The target is a DUF4258 domain-containing protein from Cyanophyceae, or possibly one domain of it.

Target sequence: MTQHLSDYQNRSIRLSKERLAHILEHPEMVELASQIAKVLQEPQVVRQSSSDRRVQLYYCYYEQSMVGAKWLCVVVKHLPDDALIITAYLTDKIKQGVDLWQNQ

Starting minibinder sequence: RSSEEYQLEQLASGFLAYIEDQGISKEEAAIDAGLDEFLKMLGDNNDVDREKLLAVVRRKLAQ

The predicted pose of the binder on its target:
Amino acid sequence: MTQHLSDYQNRSIRLSKERLAHILEHPEMVELASQIAKVLQEPQVVRQSSSDRRVQLYYCYYEQSMVGAKWLCVVVKHLPDDALIITAYLTDKIKQGVDLWQNQ
Amino acid sequence: RSSEEYQLEQLASGFLAYIEDQGISKEEAAIDAGLDEFLKMLGDNNDVDREKLLAVVRRKLAQ
């Protein structure tokens, strides 16, 4: 079963059950699963991947995860007729890329 | 478990999902090349130990 989530520009982003299962294999990500939708809808930063222009990286900072203060990065591939979440993970640093969006 | 270990596990799981969606072969050479493409896509060039990540990927594939 595939979910459809909306991003900050009202684009529909697919999240497959299989992809969600891979993300949720990790206990620290289980607590953040509900935040994936929020990161897409209200990202603090969105970067375009420099190596694949179809890929955008959505970030929100999460001060109190199981593993400390981390950025939650949701990786989305945008195609002409589709958009899908590739993965989500926690990171200490926002990755290099073209800055597409900053919230305030 | 260290912050590096958490990140390596998360990225390895993400990479395995990525190769399933892309239809990338699980052969050693294809995994090696596919991991490079995955990391380039993420723009990460500073804090991920590629060899450690590859080792985690291989361990997960063996399970």

All structures and effects described here are computed predictions about the binding interface, not measurements.

## Glutamate at 18

What happens when the binder's first helix takes Y to E at position 18? Predicted binding is greatly improved. The tyrosine only grazes target R19 and I86, whereas the glutamate forms a salt bridge with R19. Pairing that positive charge probably explains the gain, although contacts also shift elsewhere. This variant becomes the current lead.

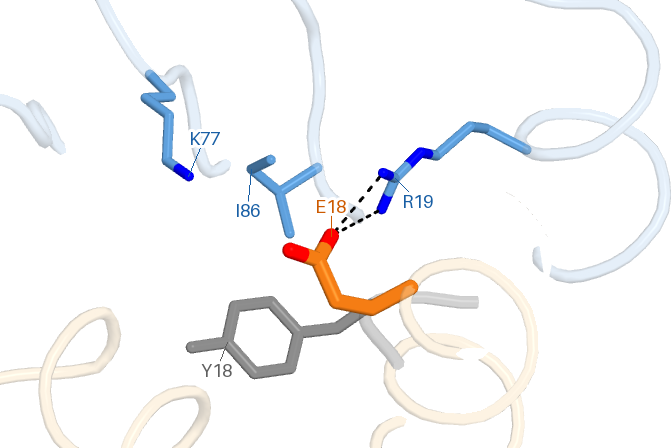
Y to E at position 18 beside target R19, K77 and I86, with the old side chain gray, the new one orange and target residues blue. These views use one predicted model apiece and draw its polar contacts as dashes; only those that persist from model to model count as bonds in the text.

## Glutamine at 44

How does D to Q at position 44, in the loop after the second helix, fare? The modelled interaction gets much weaker. The aspartate hydrogen-bonds to target S50, but the longer, neutral glutamine gives this up and merely brushes target Y89 and K95. Binder Q7 also loses its hold on target Y89, L90 and T91, suggesting that the whole binder shifts. D44 stays.

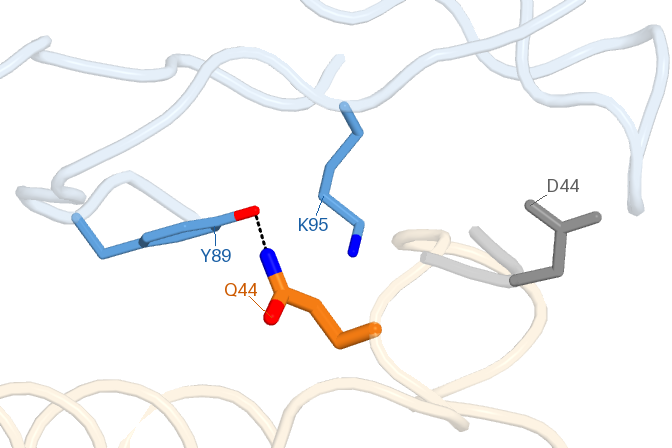
D to Q at position 44 near target Y89 and K95, with the old binder laid onto the new pose.

## Arginine at 10, aspartate at 18

What if the first helix takes both Q to R at position 10 and E to D at position 18? The pair is predicted to be very harmful, and no reliable bound arrangement emerges. In the current lead, binder Q10 lies against target H26, M29 and Y89 and hydrogen-bonds to E28 and the L90 backbone. Arginine may be too long for that niche, but this variant cannot separate the mutations. Neither is kept.

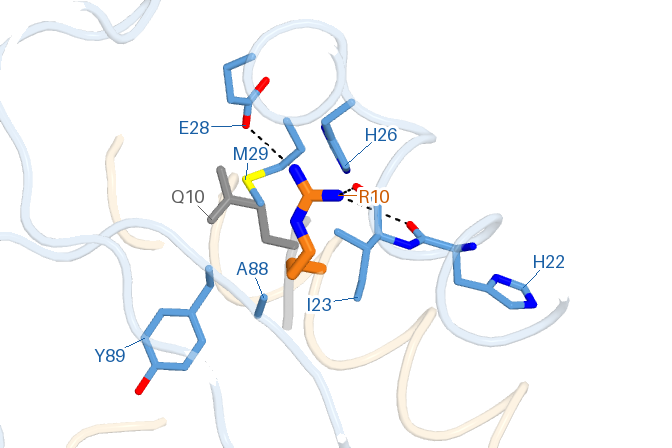
Q to R at position 10 among target H26, E28, M29 and Y89.

## Aspartate at 18

And E to D at position 18 alone? Predicted binding is reduced, so E18 stays. Aspartate keeps the salt bridge with target R19 and rests against R19 and I86, but binder S13 and E20 lose contacts with target H22. The shorter acid may pull the helix out of place to reach its partner. The milder loss here suggests that R10 adds harm in the previous variant.

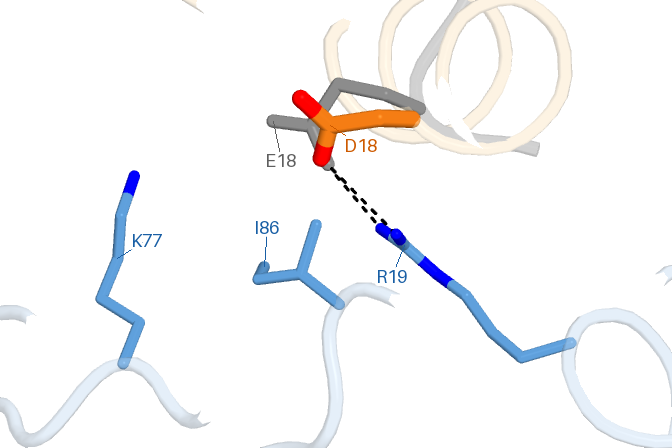
E to D at position 18 beside target R19, K77 and I86.

## Alanine at 13, valine at 42

What follows from S to A at position 13 with L to V at position 42, one in each of the first two helices? Together they are expected to reduce affinity sharply. The serine's hydroxyl hydrogen-bonds to target E25 and H26, while alanine, lacking that group, hardly reaches H26. The shorter valine keeps the leucine's contact with target V75 but loses Y89. Either loss could matter, and the current lead is retained.

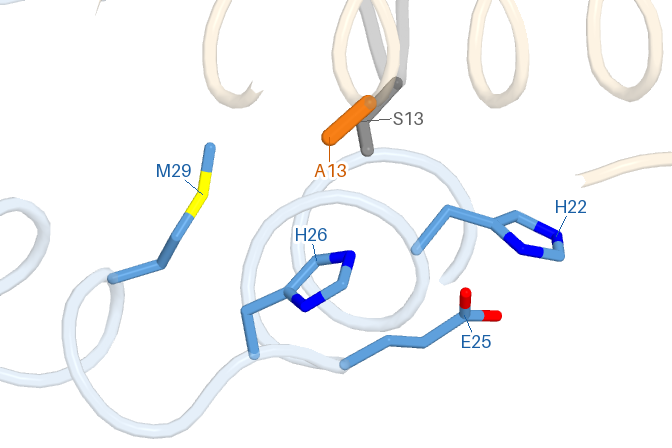
S to A at position 13 near target H22, E25, H26 and M29.

## Tryptophan at 41

How does the second helix respond to M to W at position 41? This mutation is predicted to destabilize the complex considerably. Methionine nestles against target V55, K77 and I86. Tryptophan keeps V55 and I86, trades K77 for a hydrogen bond to D52, and comes with lost hydrogen bonds along the binder's first helix. The site seems to suit a slender, flexible chain better than a rigid ring. M41 remains.

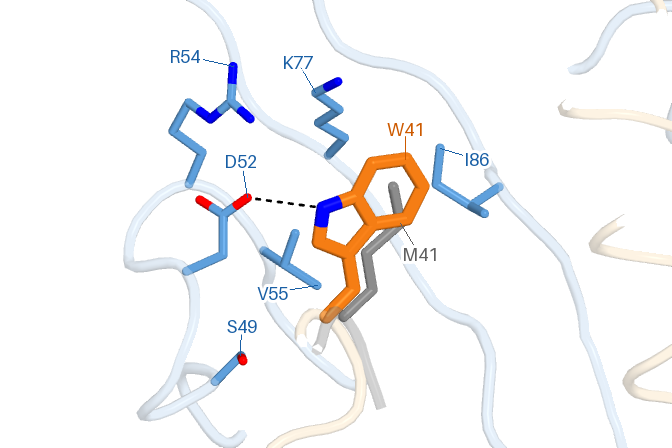
M to W at position 41 among target D52, V55, K77 and I86.

## Lysine at 9

What does E to K at position 9, a charge reversal in the first helix, do? Predicted binding drops steeply. The glutamate's backbone hydrogen-bonds to target H26, which the lysine scarcely touches, and binder S3 and Q7 lose bonds to target K70, L90 and T91. Since the original bond uses the backbone, the contacts do not directly explain the side-chain preference. The current lead keeps E9.

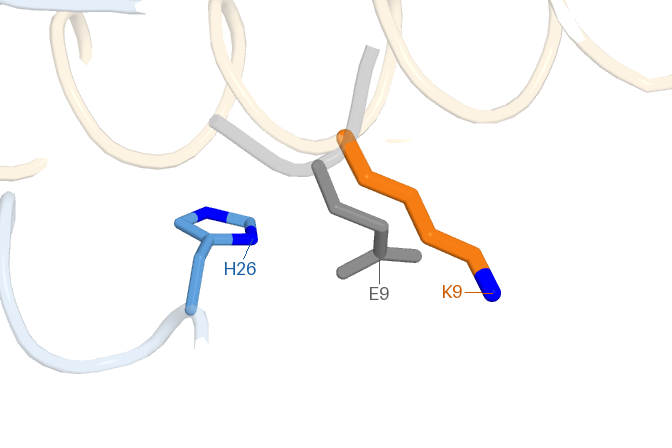
E to K at position 9 beside target H26.

## Phenylalanine at 41, glutamate at 47

What about M to F at position 41 together with D to E at position 47, in the loop? Predicted binding is greatly reduced, and the binder finds no dependable placement. The mutations alter the methionine lying on target V55, K77 and I86 and the aspartate paired with target K93. Trouble with a ring at 41 would echo the tryptophan result, but the longer acid may contribute too. Both are dropped.

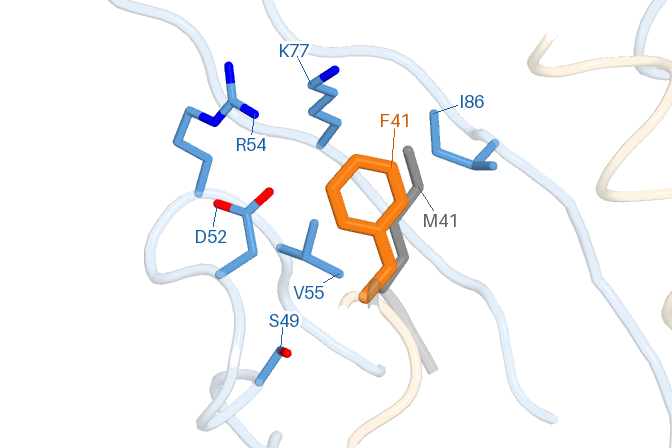
M to F at position 41 among target D52, V55, K77 and I86.

## Tryptophan at 47

Where does D to W at position 47 leave the design? The modelled interaction is far weaker. The aspartate's salt bridge with target K93 disappears, and the tryptophan leans on target K95 instead. Binder Q7 also parts from target Y89, L90 and T91. Packing against a lysine apparently cannot replace a well-placed charge pair here, and D47 is retained.

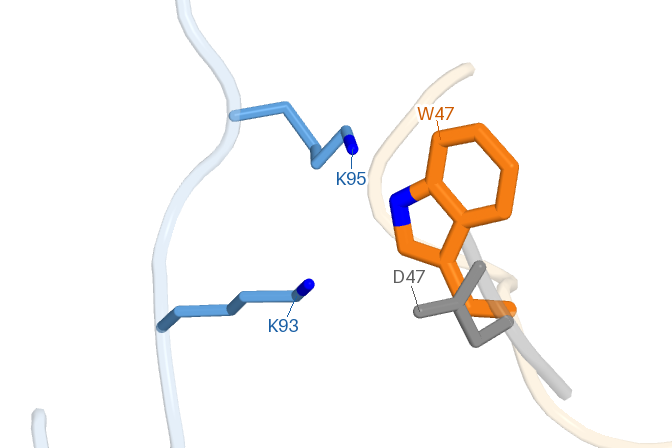
D to W at position 47 near target K93 and K95.

## Tryptophan at 45

How does N to W at position 45, in the same loop, turn out? It is expected to reduce affinity substantially. Asparagine sits against target Q96, while tryptophan lies on target Y89 and K95. Contacts rearrange as far away as the binder's N-terminus, where S3 loses target K70 and Y6 loses V67. The large ring probably makes room by repositioning the binder. N45 stays.

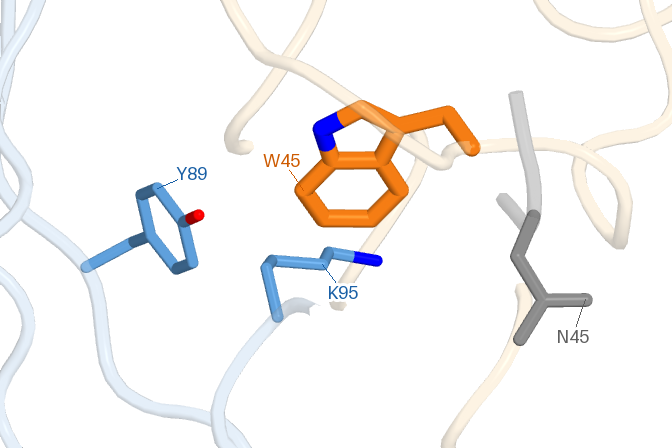
N to W at position 45 near target Y89 and K95, with the old binder laid onto the new pose.

## Arginine at 40

What comes of K to R at position 40, in the second helix? Predicted binding is improved. Both residues rest on target S51 and hydrogen-bond through their backbone to S49. Neighbouring binder M41 gains a backbone bond to S49, while binder S13 loses one to target H22. Arginine may seat the helix better against this serine-rich loop, though its own contacts show no difference. The variant takes over as the current lead.

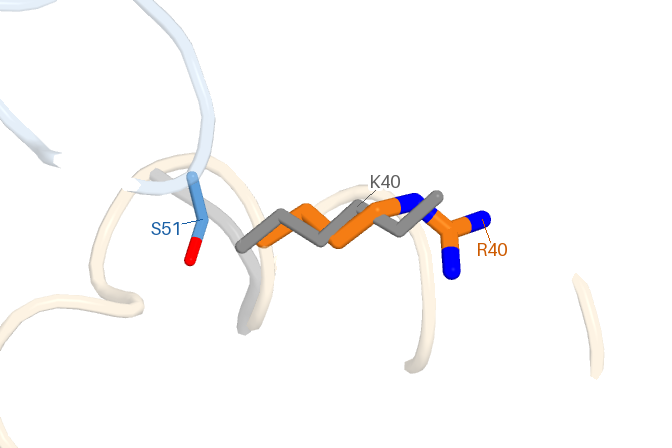
K to R at position 40 beside target S51.

## Asparagine at 10

What is the effect of Q to N at position 10? Shortening this amide is predicted to be harmful. Asparagine still touches target H26 and finds a hydrogen bond to the A88 backbone, but gives up the glutamine's packing on M29 and Y89 and its bonds to E28 and L90. Glutamine's extra carbon appears necessary to span these partners, and Q10 is kept.

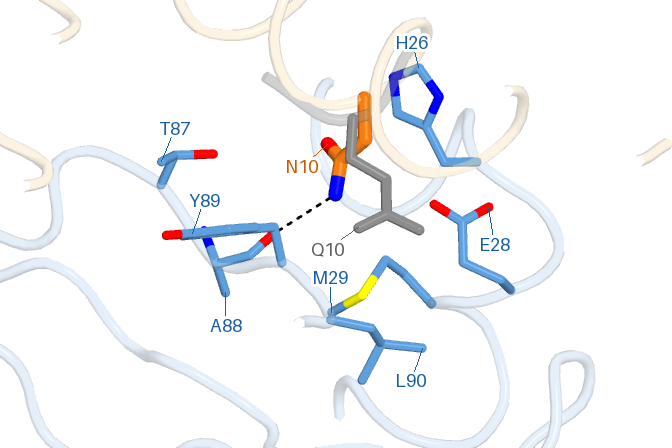
Q to N at position 10 among target H26, E28, M29, A88, Y89 and L90.

## Valine at 18

How does E to V at position 18 compare? Predicted binding is severely reduced, with no trustworthy model of the complex. Valine cannot form the glutamate's salt bridge with target R19. Taken with tyrosine and aspartate, this suggests that the site favors a negative charge, best delivered at glutamate's length. E18 remains in the current lead.

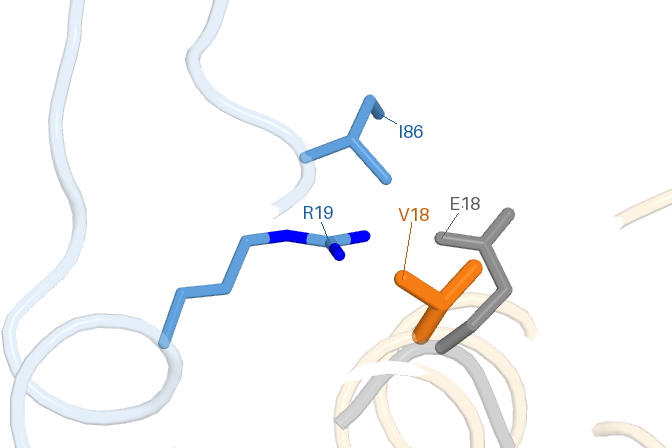
E to V at position 18 near target R19 and I86, with the variant laid onto the earlier design's pose.

## Glutamate at 22

What results from Q to E at position 22, in the first helix? The mutation is expected to enhance affinity. The glutamine has no consistent target contact, and the glutamate only skims target R19. Elsewhere, binder F38 gains packing on target T87. More negative charge near R19 may help at a distance, though the contacts alone say little. This variant is now the current lead.

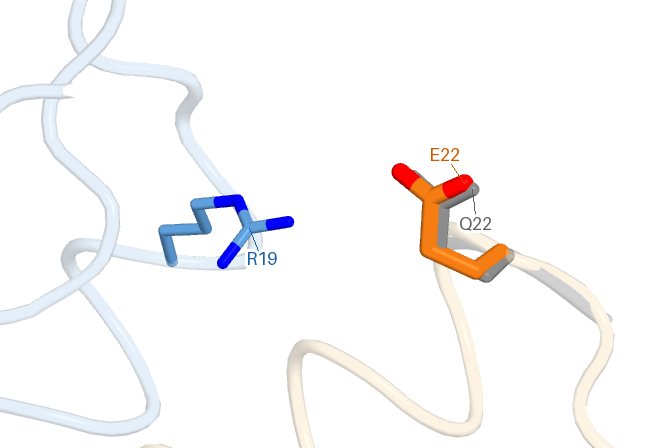
Q to E at position 22 near target R19.

## Aspartate at 20

What does E to D at position 20, in the same helix, bring? The modelled interaction weakens markedly. Aspartate keeps the hydrogen bond to target H22 but swaps packing on that ring for contact with the target's own E18. Binder E22 gains a salt bridge to target R19, yet binder S3 loses target K70 and Q7 loses Y89 and L90. The shorter chain may tilt the helix, loosening its far end. E20 stays.

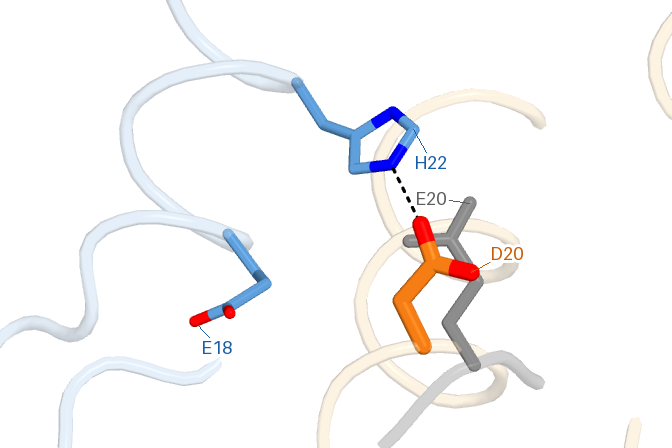
E to D at position 20 beside target E18 and H22.

## Methionine at 17, leucine at 41

What if A to M at position 17 is combined with M to L at position 41? The pair is predicted to destabilize the complex strongly. At 17, methionine touches target R19 and H22, just as alanine does. At 41, branched leucine loses the backbone bond to target S49 and only grazes V55 and I86. Crowding at 17 and loose packing at 41 are both plausible causes. Neither mutation is adopted.

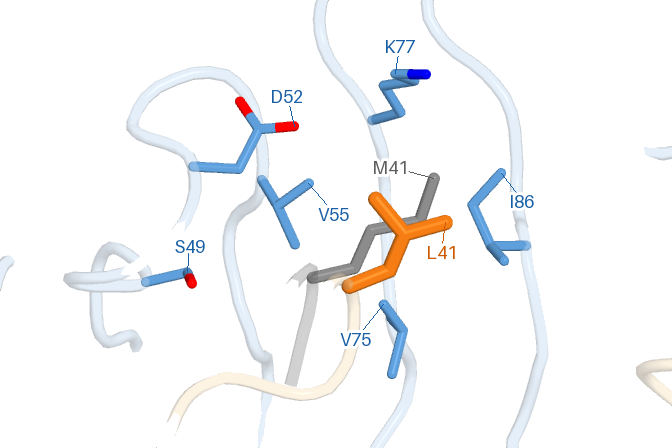
M to L at position 41 among target S49, V55, V75 and I86.

## Leucine at 40

How does R to L at position 40 play out? Predicted binding is much reduced. Leucine preserves the contacts with target S49 and S51, so the local picture offers no explanation, but binder Q7 and Q10 lose hydrogen bonds to target L90, T91 and E28. Since lysine and arginine both do better, length or positive charge probably matters. The current lead keeps R40.

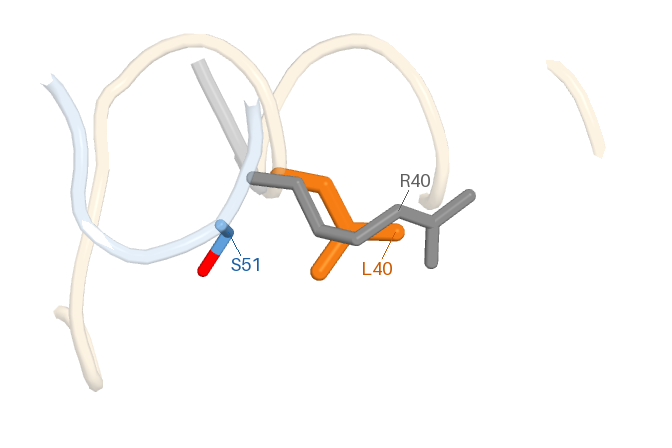
R to L at position 40 beside target S51.

## Glutamate at 10, phenylalanine at 42

What happens with Q to E at position 10 plus L to F at position 42? The combination is predicted to be highly harmful, yielding no convincing bound structure. Glutamate lacks the amide that lets binder Q10 donate hydrogen bonds, and would bring a like charge near target E28. Phenylalanine adds bulk where the leucine meets target Y89. Their shares of the loss are unknown, and both are discarded.

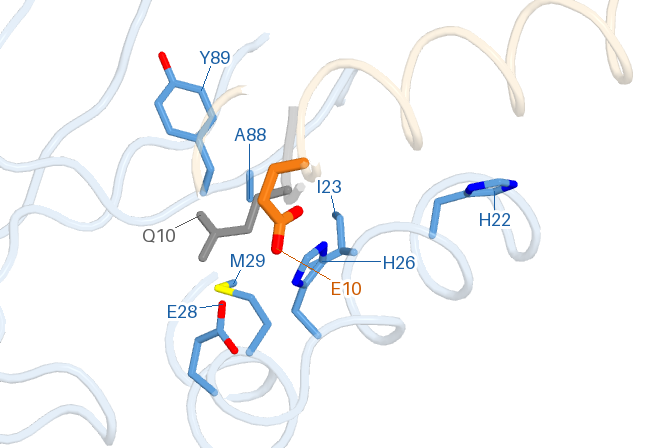
Q to E at position 10 among target H26, E28, M29 and Y89.

## Isoleucine at 6, valine at 16

What do Y to I at position 6 and L to V at position 16, both in the first helix, do together? They are predicted to stabilize the complex. Isoleucine keeps the tyrosine's contacts with target E28 and V67, and valine settles against target H22, which the leucine hardly reaches. Binder R1 also gains a salt bridge to target E28. Compact side chains may let the helix sit closer, though neither mutation can be credited alone. Both join the current lead.

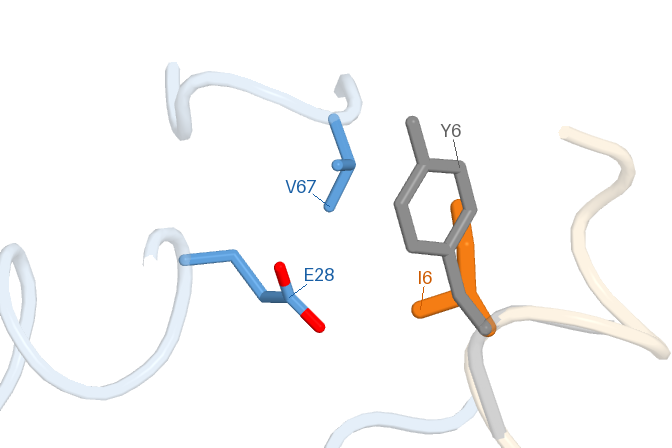
Y to I at position 6 beside target E28 and V67.

## What the target favors

The best design overall carries I6, V16, E18, E22 and R40. Its interface is modelled with confidence, and its predicted binding is greatly improved over the start.

Final sequence: RSSEEIQLEQLASGFVAEIEDEGISKEEAAIDAGLDEFLRMLGDNNDVDREKLLAVVRRKLAQ

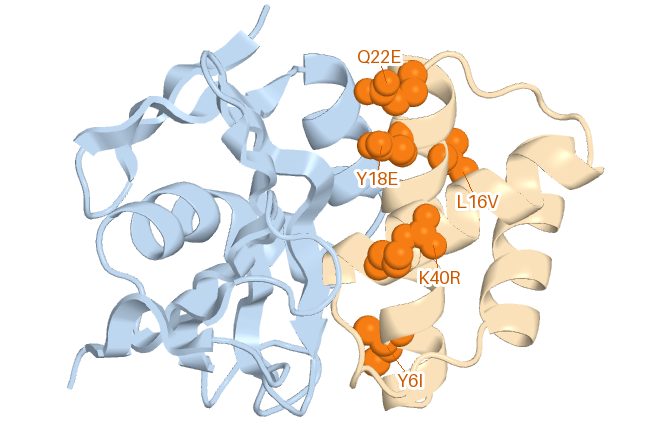
The whole final complex, with the target pale blue, the binder pale orange and side chains that differ from the start as orange spheres.

The predictions favor a first helix with well-matched polar side chains. Acids belong around target R19: glutamate at binder position 18, supported by D21 and E22. Binder Q10 supplies an amide long enough to reach target E28 and L90, Q7 bonds to L90 and T91, S13 to E25 and H26, and E20 to H22. Glutamate is preferred over lysine at 9, and compact hydrophobic residues at 6 and 16 are favored as a pair.

In the second helix, the models prefer arginine at 40 beside target S51 and retain flexible M41 on target V55 and I86, with L42 on Y89. In the following loop, they favor the small polar D44, N45 and D47.

The predictions argue against shortening the side chains at 10, 18 or 20, removing the charge at 18, 40 or 44, and placing tryptophan at 41, 45 or 47. Keeping a local contact is not enough, because many unfavorable mutations also loosen binder Q7 from the target's Y89 to T91 strand.